# Designing a minibinder against an Oceanospirillaceae anti-sigma factor

The target was an anti-sigma factor from Oceanospirillaceae: MLINADLAEPAIVRSDHYEWSPSPQKGVERMMLDRIGEEKARATTIVRYQEGSSFPLHPHPGGEEIFVLDGTFCDETGSFPKGTYIRNPPNSVHSPFCPDGATIFVKLRQMHDTENHFLRVDTLDPDNWVNHQNGRNECLLHQDEHEFVSLQILRPQSIFNAPVGALVEWLIIKGEVFFSGEVHAAGSWIRLPKGSLKQLMTKDQGSCFYQKVVKA

The starting binder was: DEEILKKIFKKLKMDEEEIKAFEGYLIQDVDDSPDQEFTEEELKELAEEALEIYKQYKKKKKKKK

Folding the sequences together gives this model.
Amino acid sequence: MLINADLAEPAIVRSDHYEWSPSPQKGVERMMLDRIGEEKARATTIVRYQEGSSFPLHPHPGGEEIFVLDGTFCDETGSFPKGTYIRNPPNSVHSPFCPDGATIFVKLRQMHDTENHFLRVDTLDPDNWVNHQNGRNECLLHQDEHEFVSLQILRPQSIFNAPVGALVEWLIIKGEVFFSGEVHAAGSWIRLPKGSLKQLMTKDQGSCFYQKVVKA
Amino acid sequence: DEEILKKIFKKLKMDEEEIKAFEGYLIQDVDDSPDQEFTEEELKELAEEALEIYKQYKKKKKKKK
Repeated sequence: MLINADLAEPAIVRSDHYEWSPSPQKGVERMMLDRIGEEKARATTIVRYQEGSSFPLHPHPGGEEIFVLDGTFCDETGSFPKGTYIRNPPNSVHSPFCPDGATIFVKLRQMHDTENHFLRVDTLDPDNWVNHQNGRNECLLHQDEHEFVSLQILRPQSIFNAPVGALVEWLIIKGEVFFSGEVHAAGSWIRLPKGSLKQLMTKDQGSCFYQKVVKA
Repeated sequence: DEEILKKIFKKLKMDEEEIKAFEGYLIQDVDDSPDQEFTEEELKELAEEALEIYKQYKKKKKKKK
């Protein structure tokens, strides 16, 4: 199943246009954002877990990135509340559970096969943030030669530009942004191809958003 | 398809833990949609991949103990 599968085209999913699909796993719902490929597809999904969900041990051959949007996501390595960013490298194996439920932003099969480190970043820790001259705050989540992943906080009445030469992905976490003359509230997802103009604006409210910049 | 999967599990001589890991892989990583059908050969290839990863995981866990 292909969803927003042309990386050369803009893809937008607005939070008020979500279409939740049940998972074969009881108590799990998915909002699929993109899916590219066949049975071993790269996928970007919002996943909602009911309270008390648990899952058998399973592998992720292409790795797994997670950002916890709500609740608490747990596995053998710890308990990860709202605001935790997680990277599980290719060929990692885990048995997750969500005692109080959780909503996560998850990306599958999008890591380079040379990545071999587990990463956990607490984005609620102010020591993980830097303040830029224009009042923008930034939390580095991950950086390598292929990508730069961060959270961004913009003050009201701000303009933010991402590199034209890169593929860029945004998930609005808090507040709202304006893109191409339209408002995008929290939960809205935007992926923009190389060579496109990448400008966000804030007006009366600031915003927090996830940004992935794919360099190569 | 339960009948195809049972055939694969028997052919690959998978134990109970290995079967659970593969079933978890299908649901949590492959995103096996009810409307999407895999061939028997595709399912076998996915099972072989999951089994190899799970065997390496068990080796690492044994060394930690």

Every structure and binding effect described here was predicted by computation, not measured.

## Helix 2 and its neighbours

Following two binder swaps, Y to H at position 25 and V to A at position 30, the first mutant was predicted to bind less tightly than the template, the best design so far. Y25 had rested against target P59 and P61 and hydrogen-bonded to R109, while V30 had touched target E39. The mutant could not be placed reliably, but smaller side chains may have left these surfaces less covered.

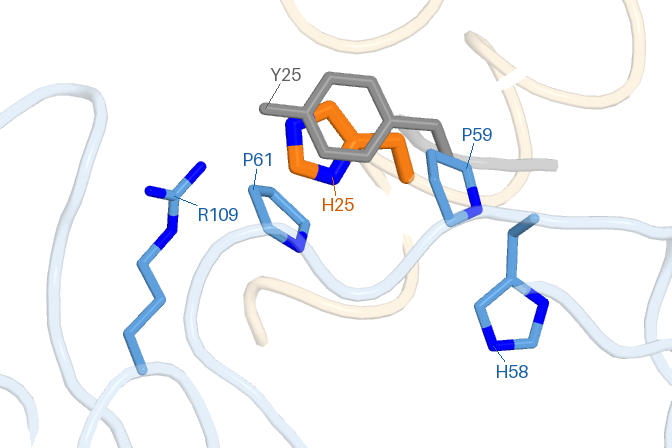
Y to H at position 25 near target P59, P61 and R109, with the old side chain gray, the new orange and target residues blue. These views use one predicted model apiece and draw its polar contacts as dashes; the text goes by what most predictions agree on, which may be fewer bonds.

Once Y to H at position 25 and D to E at position 29 were in the sequence, predicted affinity was lower. D29 had hydrogen-bonded to target H60 and formed a salt bridge with R109. Glutamate kept the charge but had a longer reach, which may have suited these partners poorly. The binding geometry was uncertain, and H25 remained an equally plausible cause.

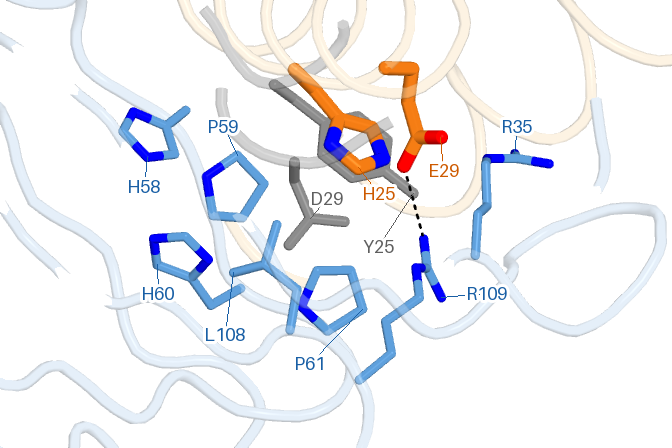
Y to H at position 25 and D to E at position 29, near target P59, H60 and R109.

With K to Y at position 20 and A to G at position 50, recognition of the target was expected to deteriorate sharply. K20 had only grazed target P56 and L57, and A50 had grazed P59. Such light contacts did not explain the loss, and no dependable complex emerged. Glycine may have destabilized helix 3.

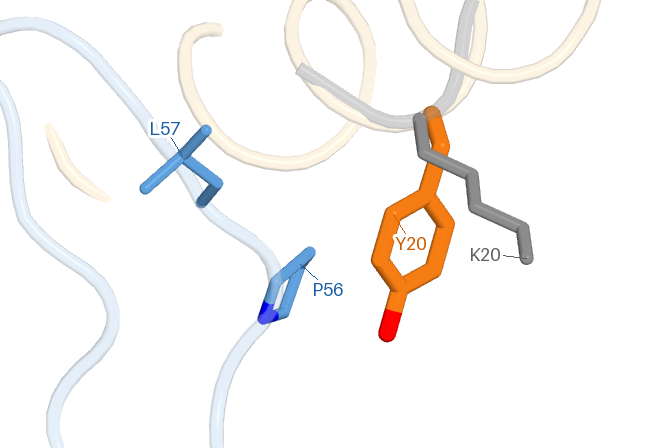
K to Y at position 20, beside target P56 and L57.

## Helix 3 and the surface around target P59

In the mutant with I to F at position 53 and Y to F at position 57, the modelled hold on the target was weaker. I53 had nestled against target P59, P61 and N91, and Y57 against L57 and V93. The new arrangement was unresolved, though a ring at 53 may have fitted poorly, or the hydroxyl at 57 may have mattered.

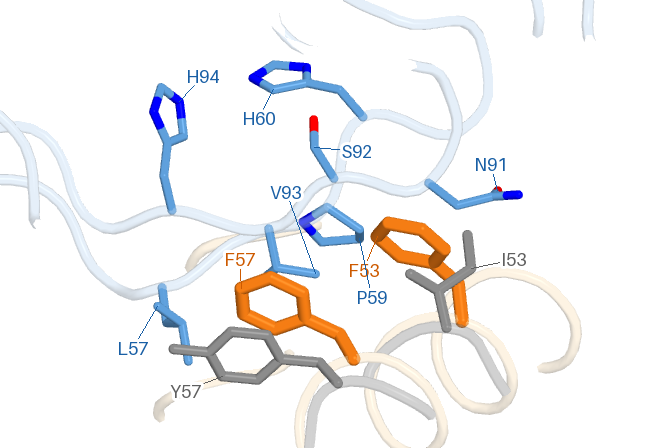
I to F at position 53 and Y to F at position 57, overlaid on the template's pose near target L57, P59 and V93.

Following L to I at position 46, I to T at position 53 and Y to H at position 57, the binder was predicted to bind much less tightly. L46 had lain against target E39 and K40. No trustworthy pose was found, but the smaller, more polar residues at 53 and 57 plausibly gave up hydrophobic contact.

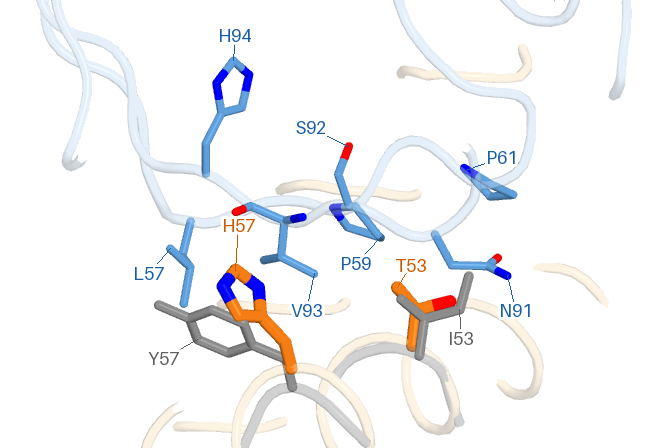
I to T at position 53 and Y to H at position 57, overlaid on the template's pose near target L57, P59 and V93.

Once Y to H at position 25, Q to R at position 28 and I to R at position 53 were present, computed affinity was far lower. Q28 had leaned on target F55 and H58. The mutant's placement was unclear, but these swaps put two long, charged side chains where the template had met largely uncharged rings.

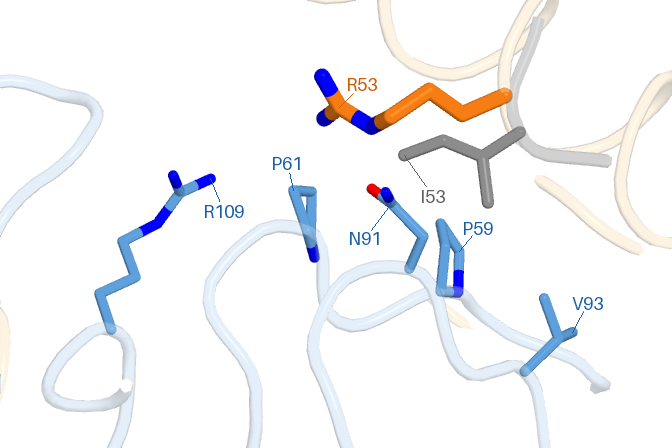
I to R at position 53, overlaid on the template's pose near target P59, P61 and N91.

With E to D at position 49 and I to M at position 53, predicted recognition deteriorated greatly. E49 had touched target P61 and formed salt bridges with K40 and R109. Without a reliable structure, the causes were conjectural: aspartate may have fallen short, and methionine lacked isoleucine's compact, branched shape. None of these mutants displaced the starting template.

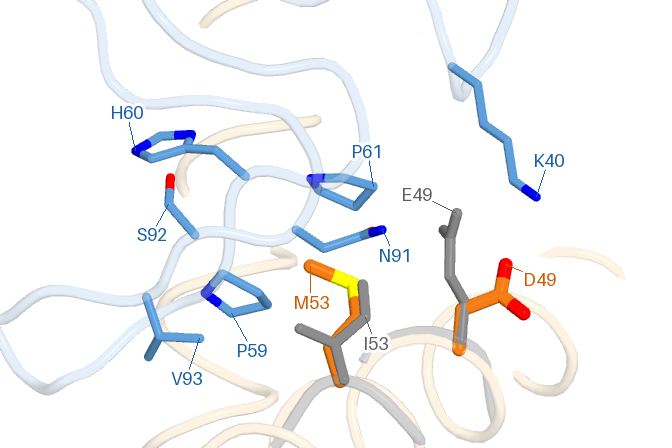
E to D at position 49 and I to M at position 53, overlaid on the template's pose near target K40, P59 and P61.

## Helix 2 and the adjoining loop

In the mutant with Y to F at position 25 and Q to H at position 28, the predicted hold was stronger, and it became the template. F25 still covered target P59 and P61 but lost the hydrogen bond to R109. H28 kept the contacts with target F55 and H58 and added a hydrogen bond to Q25. Considered alongside the H25 mutants, this suggested that a nonpolar ring mattered more at 25 than hydrogen bonding, although neither swap was isolated.

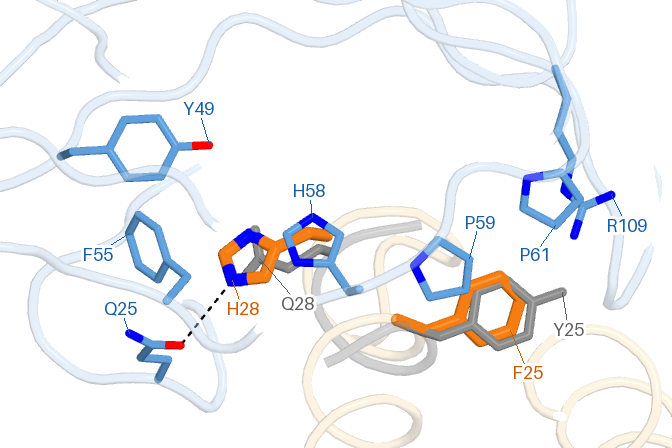
Y to F at position 25 and Q to H at position 28, near target Q25, F55, H58, P59 and P61.

Following D to F at position 32, Q to D at position 36 and Q to E at position 56, the binder was expected to bind more tightly, and all three swaps were kept. D32 had barely reached target P24 and R30, whereas F32 hydrogen-bonded to R30 through the backbone. Q36 had touched target M1; D36 hydrogen-bonded to its backbone and formed a salt bridge with R35. Position 56 made no lasting contact either way, so the loop was the likelier source of the gain.

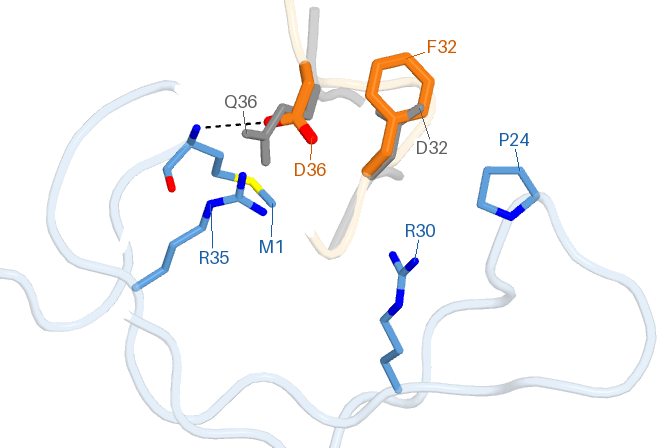
D to F at position 32 and Q to D at position 36, near target M1, R30 and R35.

Once A to F at position 21 and G to A at position 24 were in place, predicted affinity was far higher, giving a new template. A21 had only skimmed target L57, H58 and P59, but F21 settled against them and reached V93. Where G24 had brushed target H58, A24 pressed against both P56 and H58. The pair probably filled empty space, and alanine may also have steadied the helix.

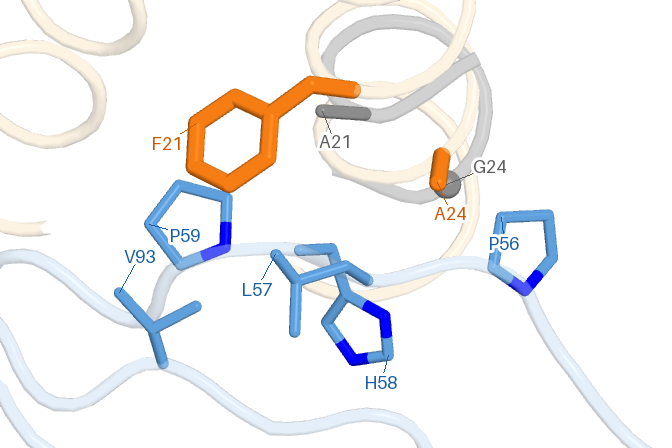
A to F at position 21 and G to A at position 24, against target P56, L57, H58, P59 and V93.

With D to I at position 31, S to N at position 33 and E to K at position 41, recognition was predicted to deteriorate markedly. D31 lost its salt bridge with target R30, and I31 instead touched target Q25, V28 and F55. S33 had been near target P24, whereas N33 hydrogen-bonded to R35. Position 41 stayed clear of the target. The binder shifted, parting K20 from target P56 and A24 from target H58.

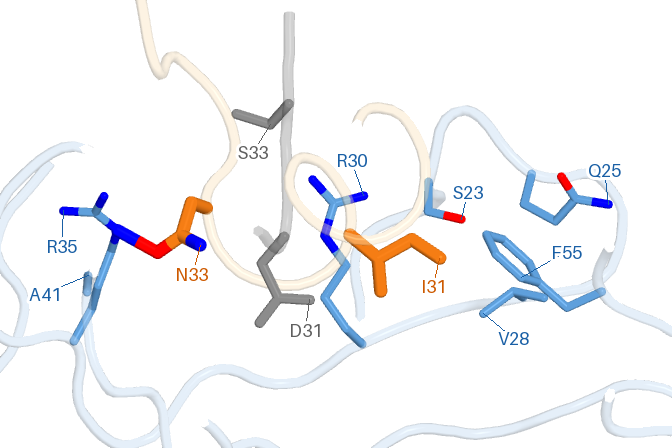
D to I at position 31 and S to N at position 33, near target Q25, V28, R30, R35 and F55.

In the mutant with only D to I at position 31 and S to N at position 33, the computed hold was also much weaker, so the loss did not require K41. The salt bridge vanished again, the binder shifted, and the same helix 2 contacts were lost. The loop's new interactions seemed to come at the expense of the helix's seating, and the template stood.

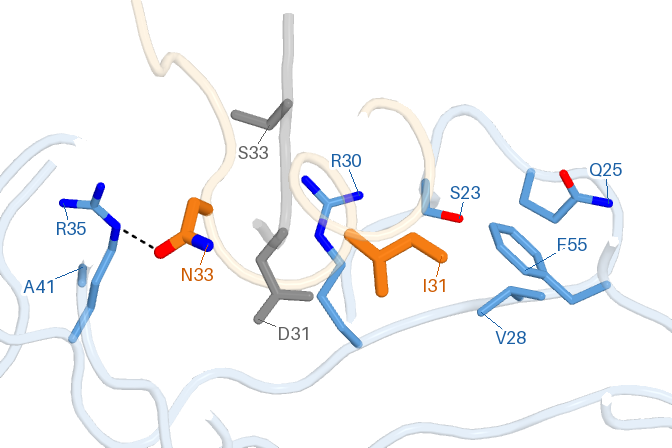
D to I at position 31 and S to N at position 33, near target V28, R30, R35 and F55.

## The target's E39 loop and L57 patch

Following L to I at position 46 and E to D at position 49, the binder was predicted to bind less tightly and was set aside. I46 touched target E39 just as L46 had. D49 formed a salt bridge with target K40 but gave up E49's contacts with P61 and R109. As in the earlier D49 mutant, the shorter reach was a plausible culprit.

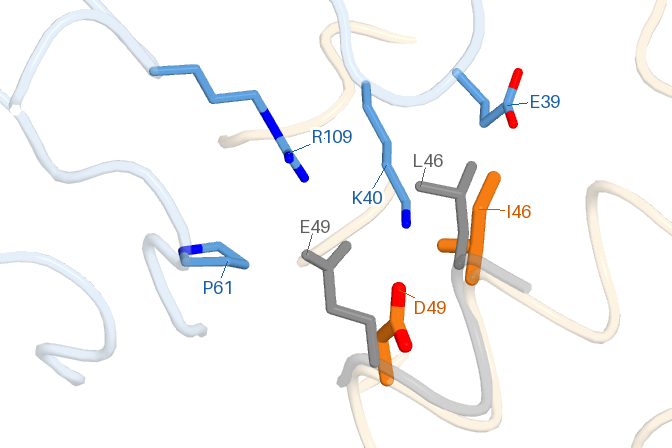
L to I at position 46 and E to D at position 49, near target E39, K40, P61 and R109.

Once V to R at position 30, D to E at position 31 and E to Q at position 42 were introduced, expected affinity was higher, and this mutant became the template. Binder R30 kept valine's backbone hydrogen bond to target R35, touched K40 and hydrogen-bonded to the backbone of E39 and A41, despite the nearby positive charges of R35 and R109. E31 gave up the salt bridge to target R30 but kept a backbone hydrogen bond there, bonded to T45 and touched L108. Q42 replaced a like-charge pairing with target E38 and E39 by hydrogen bonds. Together these apparently outweighed the loss of binder D29's salt bridge to target R109.

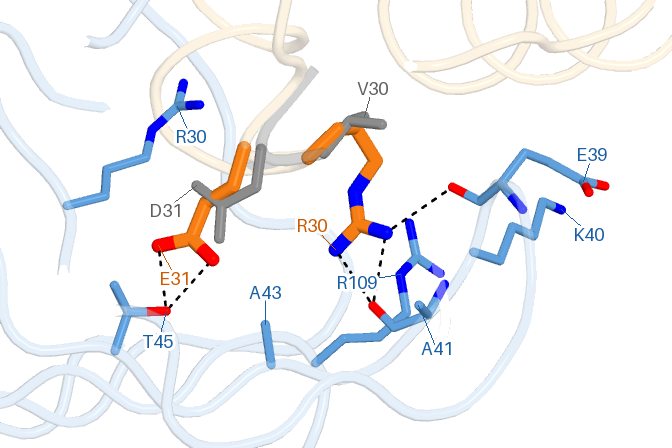
V to R at position 30 and D to E at position 31, near target R30, E39, A41 and T45.

With K to H at position 20, F to L at position 21 and E to L at position 45, predicted recognition deteriorated steeply. K20 had touched target P56, F21 had covered target L57, H58, P59 and V93, and E45 had formed a salt bridge with target K40. No credible pose emerged, and losing the ring or either neighbouring contact could have contributed.

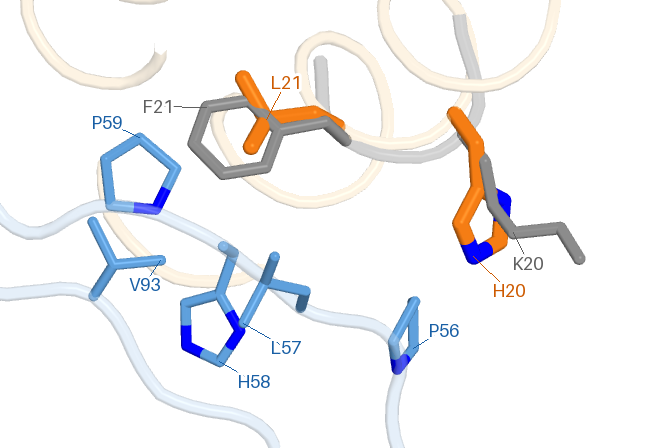
K to H at position 20 and F to L at position 21, near target P56, L57, H58, P59 and V93.

## What the target wanted

The best design was the template that introduced R30, E31 and Q42, with a confidently modelled interface and far stronger predicted binding than the start: DEEILKKIFKKLKMDEEEIKFFEAFLIHDREFSPDDEFTEEQLKELAEEALEIYKEYKKKKKKKK

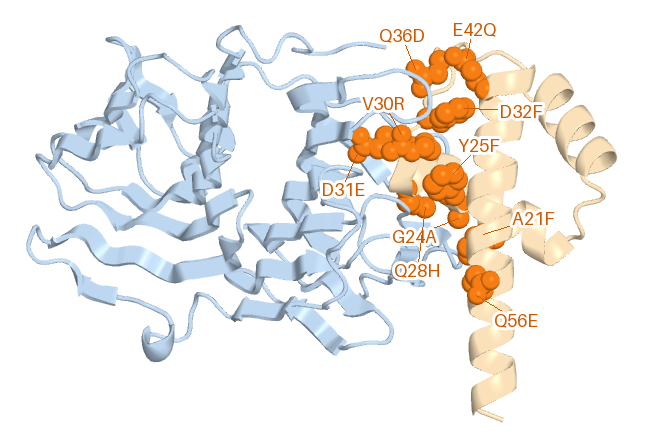
The final complex, with the target pale blue, the binder pale orange and side chains differing from the start as orange spheres.

The predictions favored hydrophobic cover for the target surface spanning P56 to P61, N91 and V93. The binder supplied it with aromatic rings at 21, 25 and 57, a small alanine at 24 and a branched isoleucine at 53, while H28 met target F55 and H58.

Around this core, they favored polar groups of suitable length: binder D29 for target H60, E31 for T45, E45 for K40 and E49 for R109. The target's acidic E38 and E39 suited neutral Q42, and the nearby backbone accepted hydrogen bonds from binder R30.

Because swaps came in groups, the warnings also applied to combinations. The predictions disfavored mutants with histidine at 25, aspartate at 49, glycine at 50, leucine at 21, any tested replacement of I53 or Y57, or the I31 and N33 pair that shifted the binder.